# Editing a nanobody against a sigma factor domain protein

The target is the RNA polymerase sigma factor 70 region 4 type 2 domain-containing protein of Paenibacillus larvae.

Target sequence: MEEQIRNDILHQAINQLKPKYRQIIIEFYFQEKPYKEIAQRLGLSQQALAQTLFRARKKLLHYFSKKWGRQTP

Starting nanobody, numbered sequentially along the chain: EVQLQASGGGLVQAGGSLRLSCAASGSLSGYNSLAWYRQSPGKERELVAKSYGSIIVYADSVKGRFTISNDAAKNTVDLQMNSLKPEDTAVYYCNAGDITYVIIVGGGDSVWGQGTQVTVSS

The two are predicted to dock like this:
């Protein structure tokens, strides 16, 4: 029960991300692409990609946290 | 405890098709991603396809040729492989994981099935 709610909320939070952030989250966490491959596709240094991924993950957690707070006491 | 068993491998001519199946013995409760990986001789294991709810992803090398499907009621995940190439020759493994936990906490457990050999002859 709680686990299914958590999974639904994560899916919703991913969908709230801007397309750039969502794509990076999908490529890194779901497709498991290495930083080098993603950075090359985006024309970024690996360091710049790492910062972008960090910001994307933080935004995702922000959306997740807001939705989770509404579903749990 | 859950155990996974991959099946459906074999020898097939280039251009042919195979369908792999991964059966779970036990509950997949606690896992929200189902995936197929493959490992060719001399290479590291690589992701082929992953399913998380309505999010489905494929490796670039198999897009348009392979289709992952899952049925939570049957505890199975299948991989339909069309237009097979010699480069698809590998041992294929199925996997169950918790991608929510990976993203939120930075780690997590997963379960691997025994592999099934796919050999594509030219």
């Amino acid at each position: 029960m709680e686990e299914q709610i958590r999974n639904d909320i994560l899916h919703q939070a991913i969908n709230q991300l801007k397309p750039k952030y969502r794509q990076i989250i999908i490529e890194f966490y779901f497709q498991e692409k290495p930083y080098k491959e993603i950075a090359q596709r985006l024309g970024l240094s690996q360091q710049a990609l790492a910062q972008t991924l960090f910001r994307a993950r933080k935004k995702l957690l922000h959306y997740f946290s807001k939705k989770w707070g509404r579903q749990t006491p | 405890e859950v155990q996974l068993q991959a099946s459906g491998g074999g020898l097939v001519q280039a251009g042919g098709s195979l369908r792999l199946s991964c059966a779970a013995s036990g509950s997949l409760s606690g896992y929200n991603s189902l995936a197929w990986y493959r490992q060719s001789p001399g290479k590291e294991r690589e992701l082929v396809a992953k399913s998380y709810g309505s999010i489905i992803v494929y490796a670039d090398s198999v897009k348009g040729r392979f289709t992952i499907s899952n049925d939570a009621a049957k505890n199975t995940v299948d991989l339909q492989m069309n237009s097979l190439k010699p480069e698809d020759t590998a041992v294929y493994y199925c996997n169950a994981g918790d991608i929510t936990y990976v993203i939120i906490v930075g780690g997590g457990d997963s379960v691997w099935g025994q592999g099934t050999q796919v050999t594509v002859s030219s």

All structures and changes in binding described here are predictions, not measurements.

## CDR2 and the CDR3 loop

Step 1. What does Y52V, in the binder's CDR2, do to the starting design?

Result: Predicted binding is essentially unchanged, so the starting design remains the template, the best design so far and the basis of the next edit. Y52 hydrogen-bonds to the backbone of target N7 and rests against L10 and F30. Valine keeps only the F30 contact, but its backbone bonds to target H11. Losses and gains may roughly cancel.

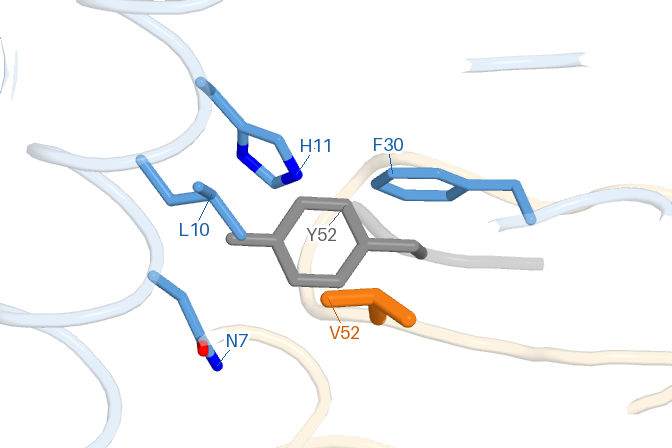
Y52V beside target N7, L10, H11 and F30, with the old side chain in gray, the new one in orange and target residues in blue. In every panel, a dashed line is a polar contact in that particular model; only those that persist from model to model count as bonds in the text.

Step 2. What comes of shortening another CDR2 side chain with V57A?

Result: The calculation favors the edit, and A57 enters the template. Valine touches target F30 and Q31, whereas alanine reaches only F30. Binder L47 now meets target E32, and binder K50 moves its hydrogen bond from the backbone of F30 to that of Y29. The smaller residue may let this face settle differently.

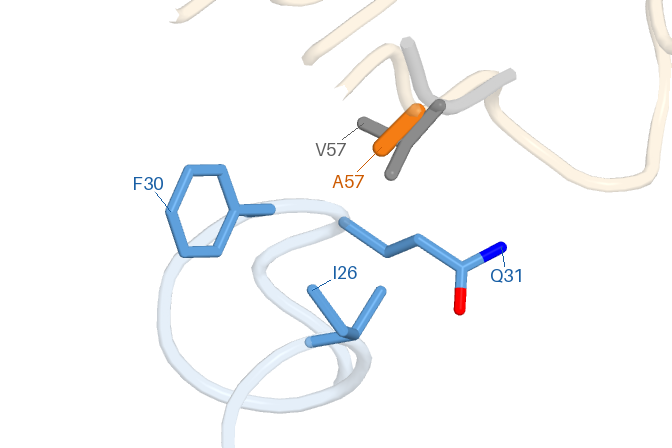
V57A with target I26, F30 and Q31.

Step 3. How does the design respond to I103W in CDR3?

Result: Predicted binding is greatly reduced, and I103 stays. The isoleucine lies against target Y29 while its backbone hydrogen-bonds to target R57. With tryptophan, the complex cannot be modelled reliably. The large ring may not fit where the binder's backbone comes so close.

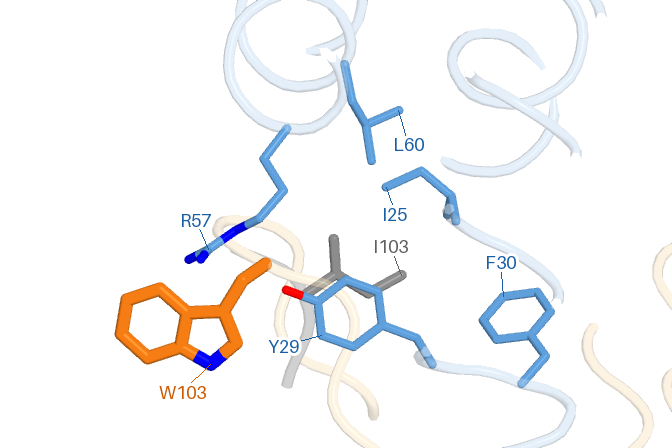
I103W with target I25, Y29, F30, R57 and L60.

Step 4. What is the effect of adding a methyl group in CDR2 with S54T?

Result: Predicted binding is improved, and T54 is carried forward. Serine and threonine both merely graze target H11, so the local contact does not explain the gain. Elsewhere, binder A57 reaches target Q31 and binder T100 recovers a hydrogen bond to target N7, which suggests an indirect effect.

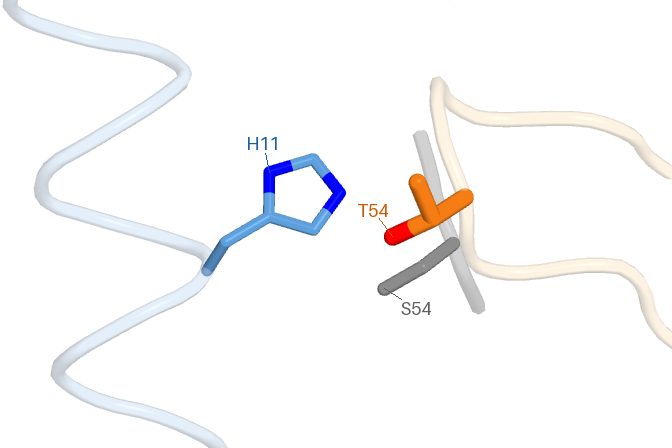
S54T with target H11.

## Across the binding loops

Step 5. What happens when T54D and A57V in CDR2 accompany T100S in CDR3?

Result: The combination is strongly disfavored and is dropped. In the template, T54 brushes target H11, A57 meets F30 and Q31, and T100 lies against R6 and L10 while bonding to N7. The edited binder has no dependable placement, and the effects of the new charge, the restored valine and the lost methyl group cannot be separated.

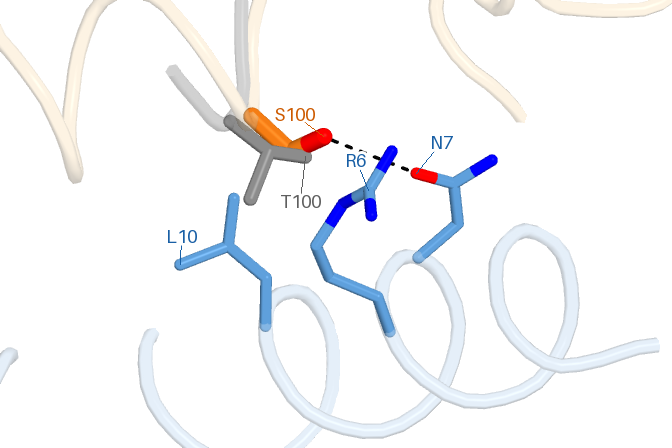
T100S with target R6, N7 and L10.

Step 6. What about a larger residue in each CDR, through N32Y, I55W and V102M?

Result: Predicted binding is sharply reduced, and the template stands. Before the edits, binder N32 hydrogen-bonds to target N7, I55 nestles among H11, I14, I26 and F30, and V102 touches Y29. No trustworthy complex emerges afterward. Crowding is plausible, though it cannot be pinned on any one edit.

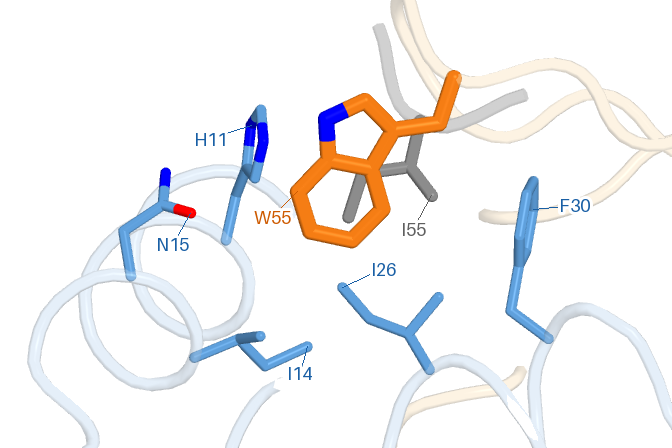
I55W with target H11, I14, N15, I26 and F30.

## The surface around target F30

Step 7. How does K50I, which removes a positive charge from CDR2, fare?

Result: The calculation disfavors it, so K50 remains. Lysine lies along target F30, hydrogen-bonds to the backbone of Y29 and forms a salt bridge with E32. Isoleucine preserves only the F30 contact, and binder V102 also loses touch with Y29. The site appears to suit a hydrocarbon stem with a charged tip.

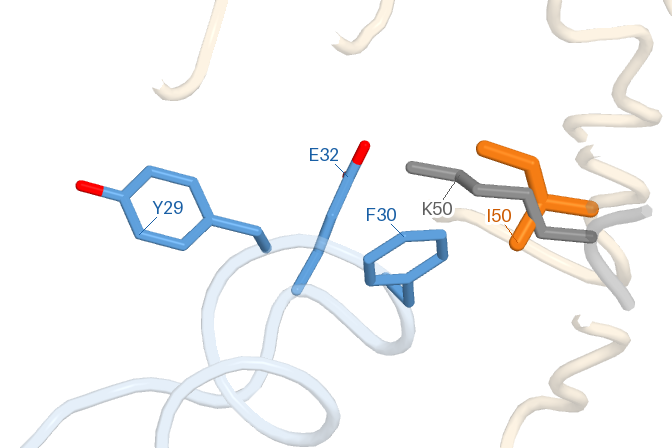
K50I with target Y29, F30 and E32.

Step 8. What if a CDR2 side chain turns polar, as in I55N?

Result: Predicted binding is much reduced, and the edit is discarded. I55 occupies the largely nonpolar patch formed by target H11, I14, I26 and F30. The asparagine variant yields no reliable arrangement. Its amide is probably costly to take out of water and place against such a surface.

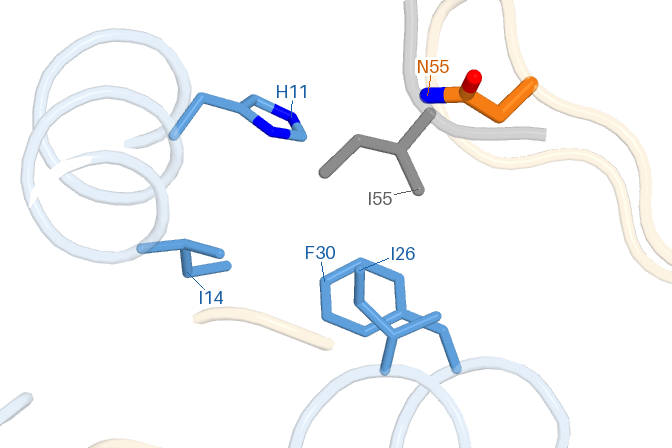
I55N with target H11, I14, I26 and F30.

Step 9. What do A57V and T100S do when combined with T54E?

Result: The set is disfavored, leaving the template as it is. Binder E54 still only skims target H11, and V57 touches F30 and Q31 as alanine does. S100 keeps the hydrogen bond to target N7 but gives up the packing against R6 and L10. The L47 and K50 contacts gained in step 2 also disappear. Any of these losses could contribute.

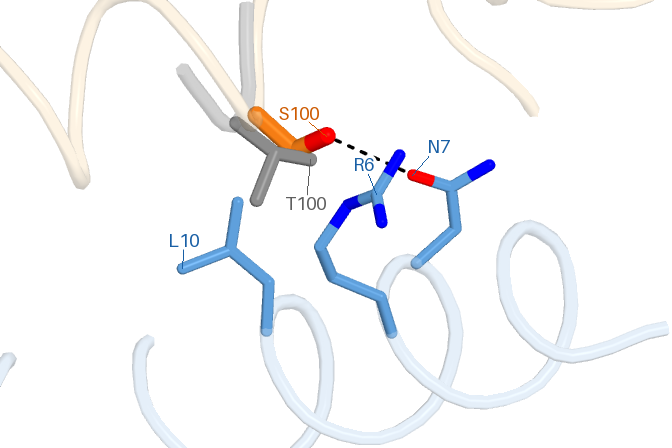
T100S with target R6, N7 and L10.

Step 10. How does an aromatic ring in CDR2, from K50Y, compare with the lysine?

Result: Predicted binding is reduced, and lysine is retained. Tyrosine rests on target F30 but lacks the salt bridge to E32 and the bond to the Y29 backbone. New hydrogen bonds from binder Y52 and T54 to target H11 seem not to compensate. Together with K50I, this suggests that covering F30 is only part of the lysine's role.

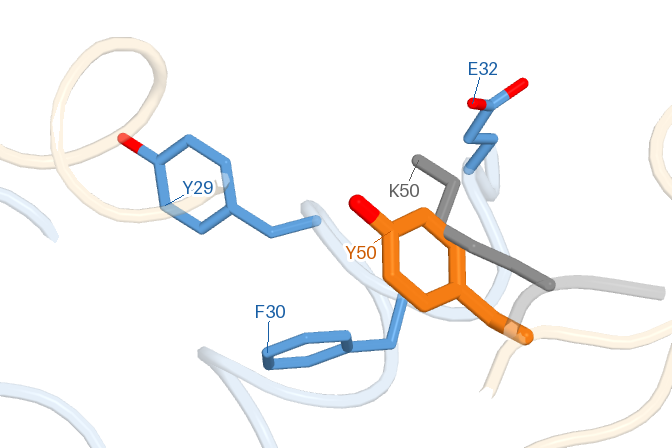
K50Y with target Y29, F30 and E32.

Step 11. What follows from moving a side-chain branch with I55L?

Result: Predicted binding is about the same, and the template keeps I55. Leucine holds on to target I14 and F30 but not H11 or I26, and binder A57 parts from target Q31. Set beside I55N, this suggests that nonpolar character matters more here than exact shape.

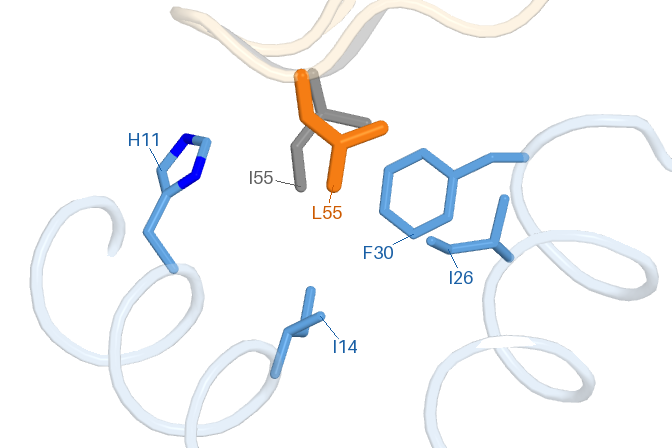
I55L with target H11, I14, I26 and F30.

## Along the target's N-terminal helix

Step 12. What does T100H do in CDR3?

Result: It is favored by the calculation and joins the template. Threonine touches target R6 and L10 and hydrogen-bonds to N7. Histidine keeps only R6 among these but extends to F64, while binder Y52 shifts its hydrogen bond from the backbone of target N7 to the side chain. The flat ring may help by spanning the arginine and the phenylalanine.

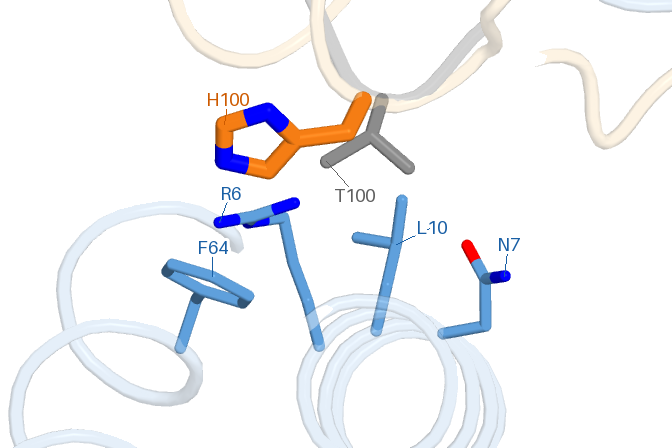
T100H with target R6, N7, L10 and F64.

Step 13. How does I55L behave with H100 in place?

Result: Predicted binding is again effectively unchanged, and the edit is not adopted. Isoleucine now touches target H11, I14 and F30, and leucine retains I14 and F30. The H11 contact looks dispensable at this position.

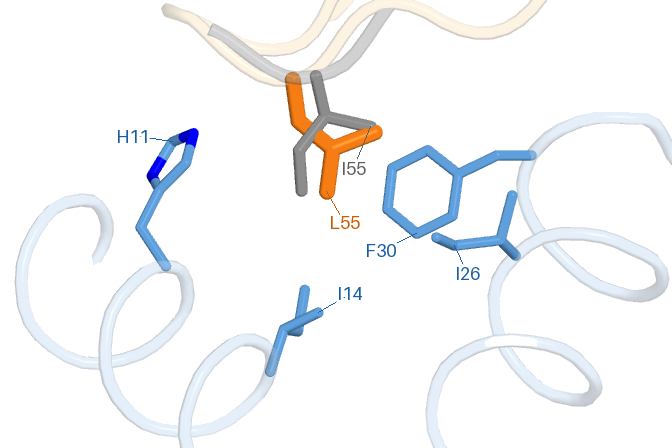
I55L with target H11, I14, I26 and F30.

Step 14. What happens when G30L gives a CDR1 glycine a side chain?

Result: The calculation strongly disfavors it, and G30 stays. The glycine's backbone hydrogen-bonds to target E3, while the leucine variant cannot be placed with confidence. Glycine may permit a backbone shape or a close approach that a bulky residue prevents.

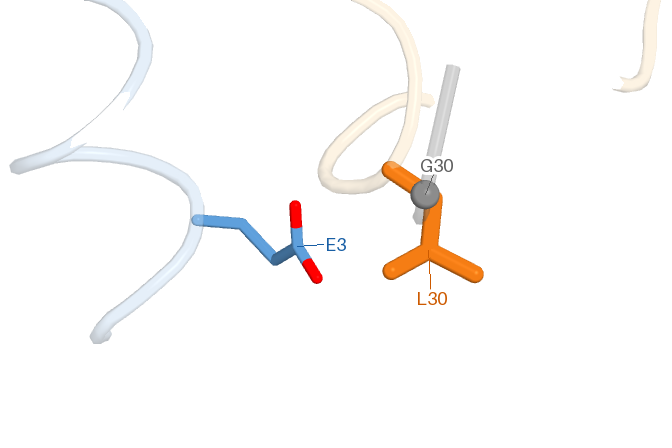
G30L with target E3.

Step 15. What is the joint effect of G30I and N32G in CDR1 and Y52L in CDR2?

Result: Predicted binding is greatly reduced, and none of the edits is kept. Binder I30 loses the backbone bond to target E3, and G32 scarcely reaches N7. L52 still meets target L10, H11 and F30 but loses the hydrogen bonds to N7 and H11. Although binder Y31 and T54 form new bonds, the grip on E3 and N7 seems to suffer. No single edit can be blamed, but step 14 makes position 30 a suspect.

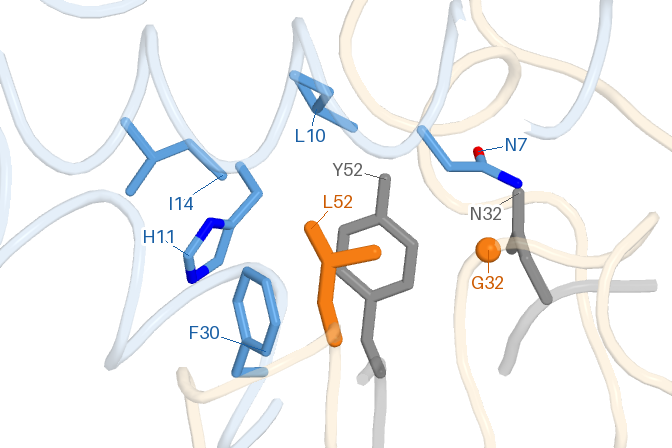
Y52L and N32G with target N7, L10, H11, I14 and F30.

Step 16. What do Y52F and I55L in CDR2 do together with V105T in CDR3?

Result: Predicted binding is improved, and all three pass into the template. F52 gives up tyrosine's hydrogen bond to target N7, yet its ring still covers N7, L10, H11 and F30, and its backbone still bonds to H11. L55 keeps target I14 and F30 while releasing H11. T105 just brushes target R57, where valine has no lasting contact.

Elsewhere, binder H100 gains target L10, and binder I103 trades F30 for L60. Better nonpolar packing may underlie the gain, but it belongs to the set, since I55L alone is neutral and the other edits are not tested singly.

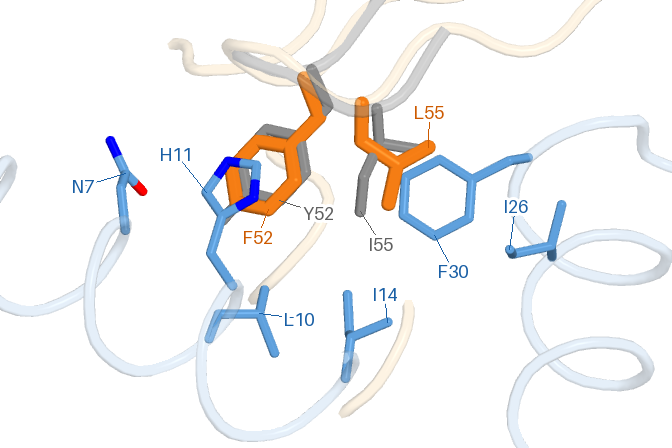
Y52F and I55L with target N7, L10, H11, I14, I26 and F30.

## CDR3 and its surroundings

Step 17. How does the design fare with I99V, V102R and G107R, all in CDR3?

Result: The group is heavily disfavored and is set aside. V99 touches target F30 as isoleucine does, and binder position 107 makes no stable contact before or after. The visible loss is at 102, where valine sits against target Y29 but arginine only grazes Y29 and E32, forming no salt bridge. That may contribute, though the contacts do not explain so large a drop.

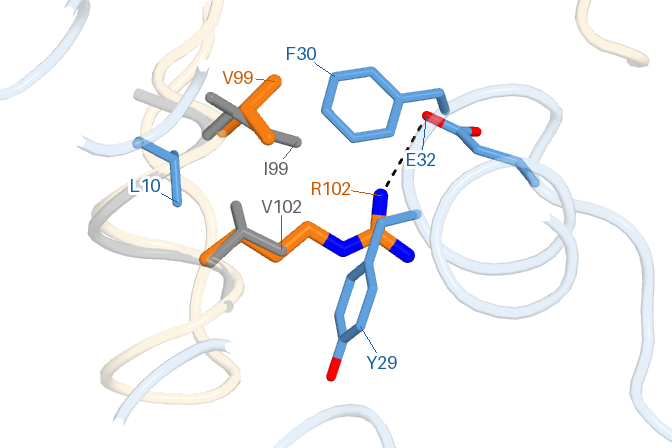
I99V and V102R with target L10, Y29, F30 and E32.

Step 18. What does a negative charge farther along CDR3, from S110D, do?

Result: Predicted binding is practically unchanged, and the template keeps S110. Neither residue has a persistent contact with the target, which probably explains the indifference.

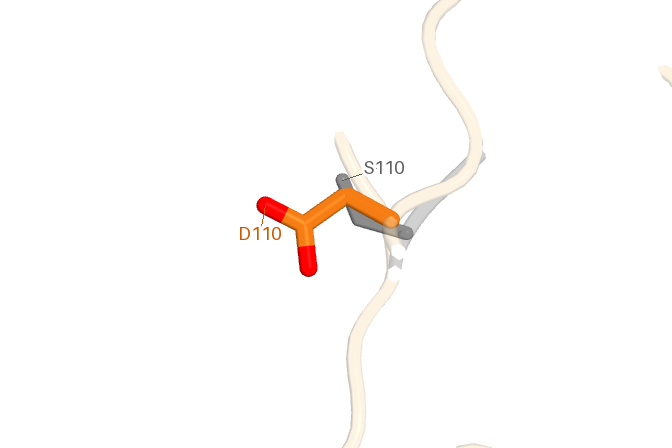
S110D, with no target residue near enough to be drawn.

## The whole interface

The best design is the template from step 16, carrying Y52F, S54T, I55L, V57A, T100H and V105T. Its predicted binding is greatly improved over the start, although the modelled interface is only moderately certain.

Final sequence: EVQLQASGGGLVQAGGSLRLSCAASGSLSGYNSLAWYRQSPGKERELVAKSFGTLIAYADSVKGRFTISNDAAKNTVDLQMNSLKPEDTAVYYCNAGDIHYVIITGGGDSVWGQGTQVTVSS

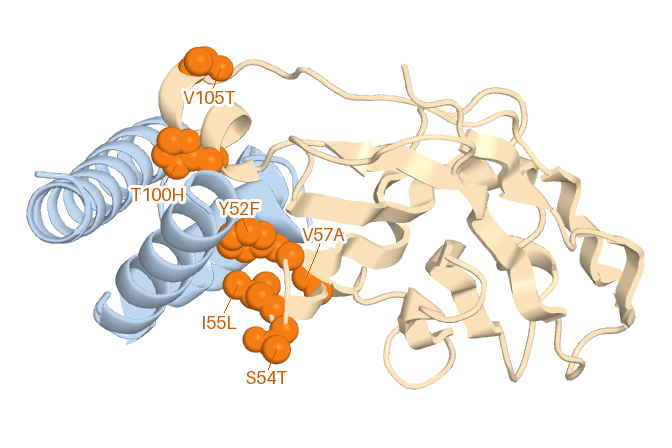
The final complex, with the target in pale blue, the binder in pale orange and side chains that differ from the start as orange spheres.

The predictions favor a nonpolar center around target L10, I14, Y29 and F30. The binder supplies it with phenylalanine at 52, isoleucine or leucine at 55 and a small alanine at 57, backed by I99, V102 and I103. Histidine is preferred to threonine at binder position 100, where it reaches target R6, L10 and F64, and threonine is preferred to serine at 54.

Around that center, the calculation favors lysine at binder position 50, paired with target E32. The preferred designs also keep binder G30 and N32 bonded to target E3 and N7, and the CDR3 backbone bonded to R57. Binder framework residues Y37, L47 and D60 meet target Q31 to K33, but no edit tests them.

The predictions argue against a bulky residue at binder position 30, an uncharged isoleucine or tyrosine at 50, polar asparagine at 55 and tryptophan at 103. Acidic residues at 54 and arginines in CDR3 appear only in disfavored combinations, so the case against them is less certain.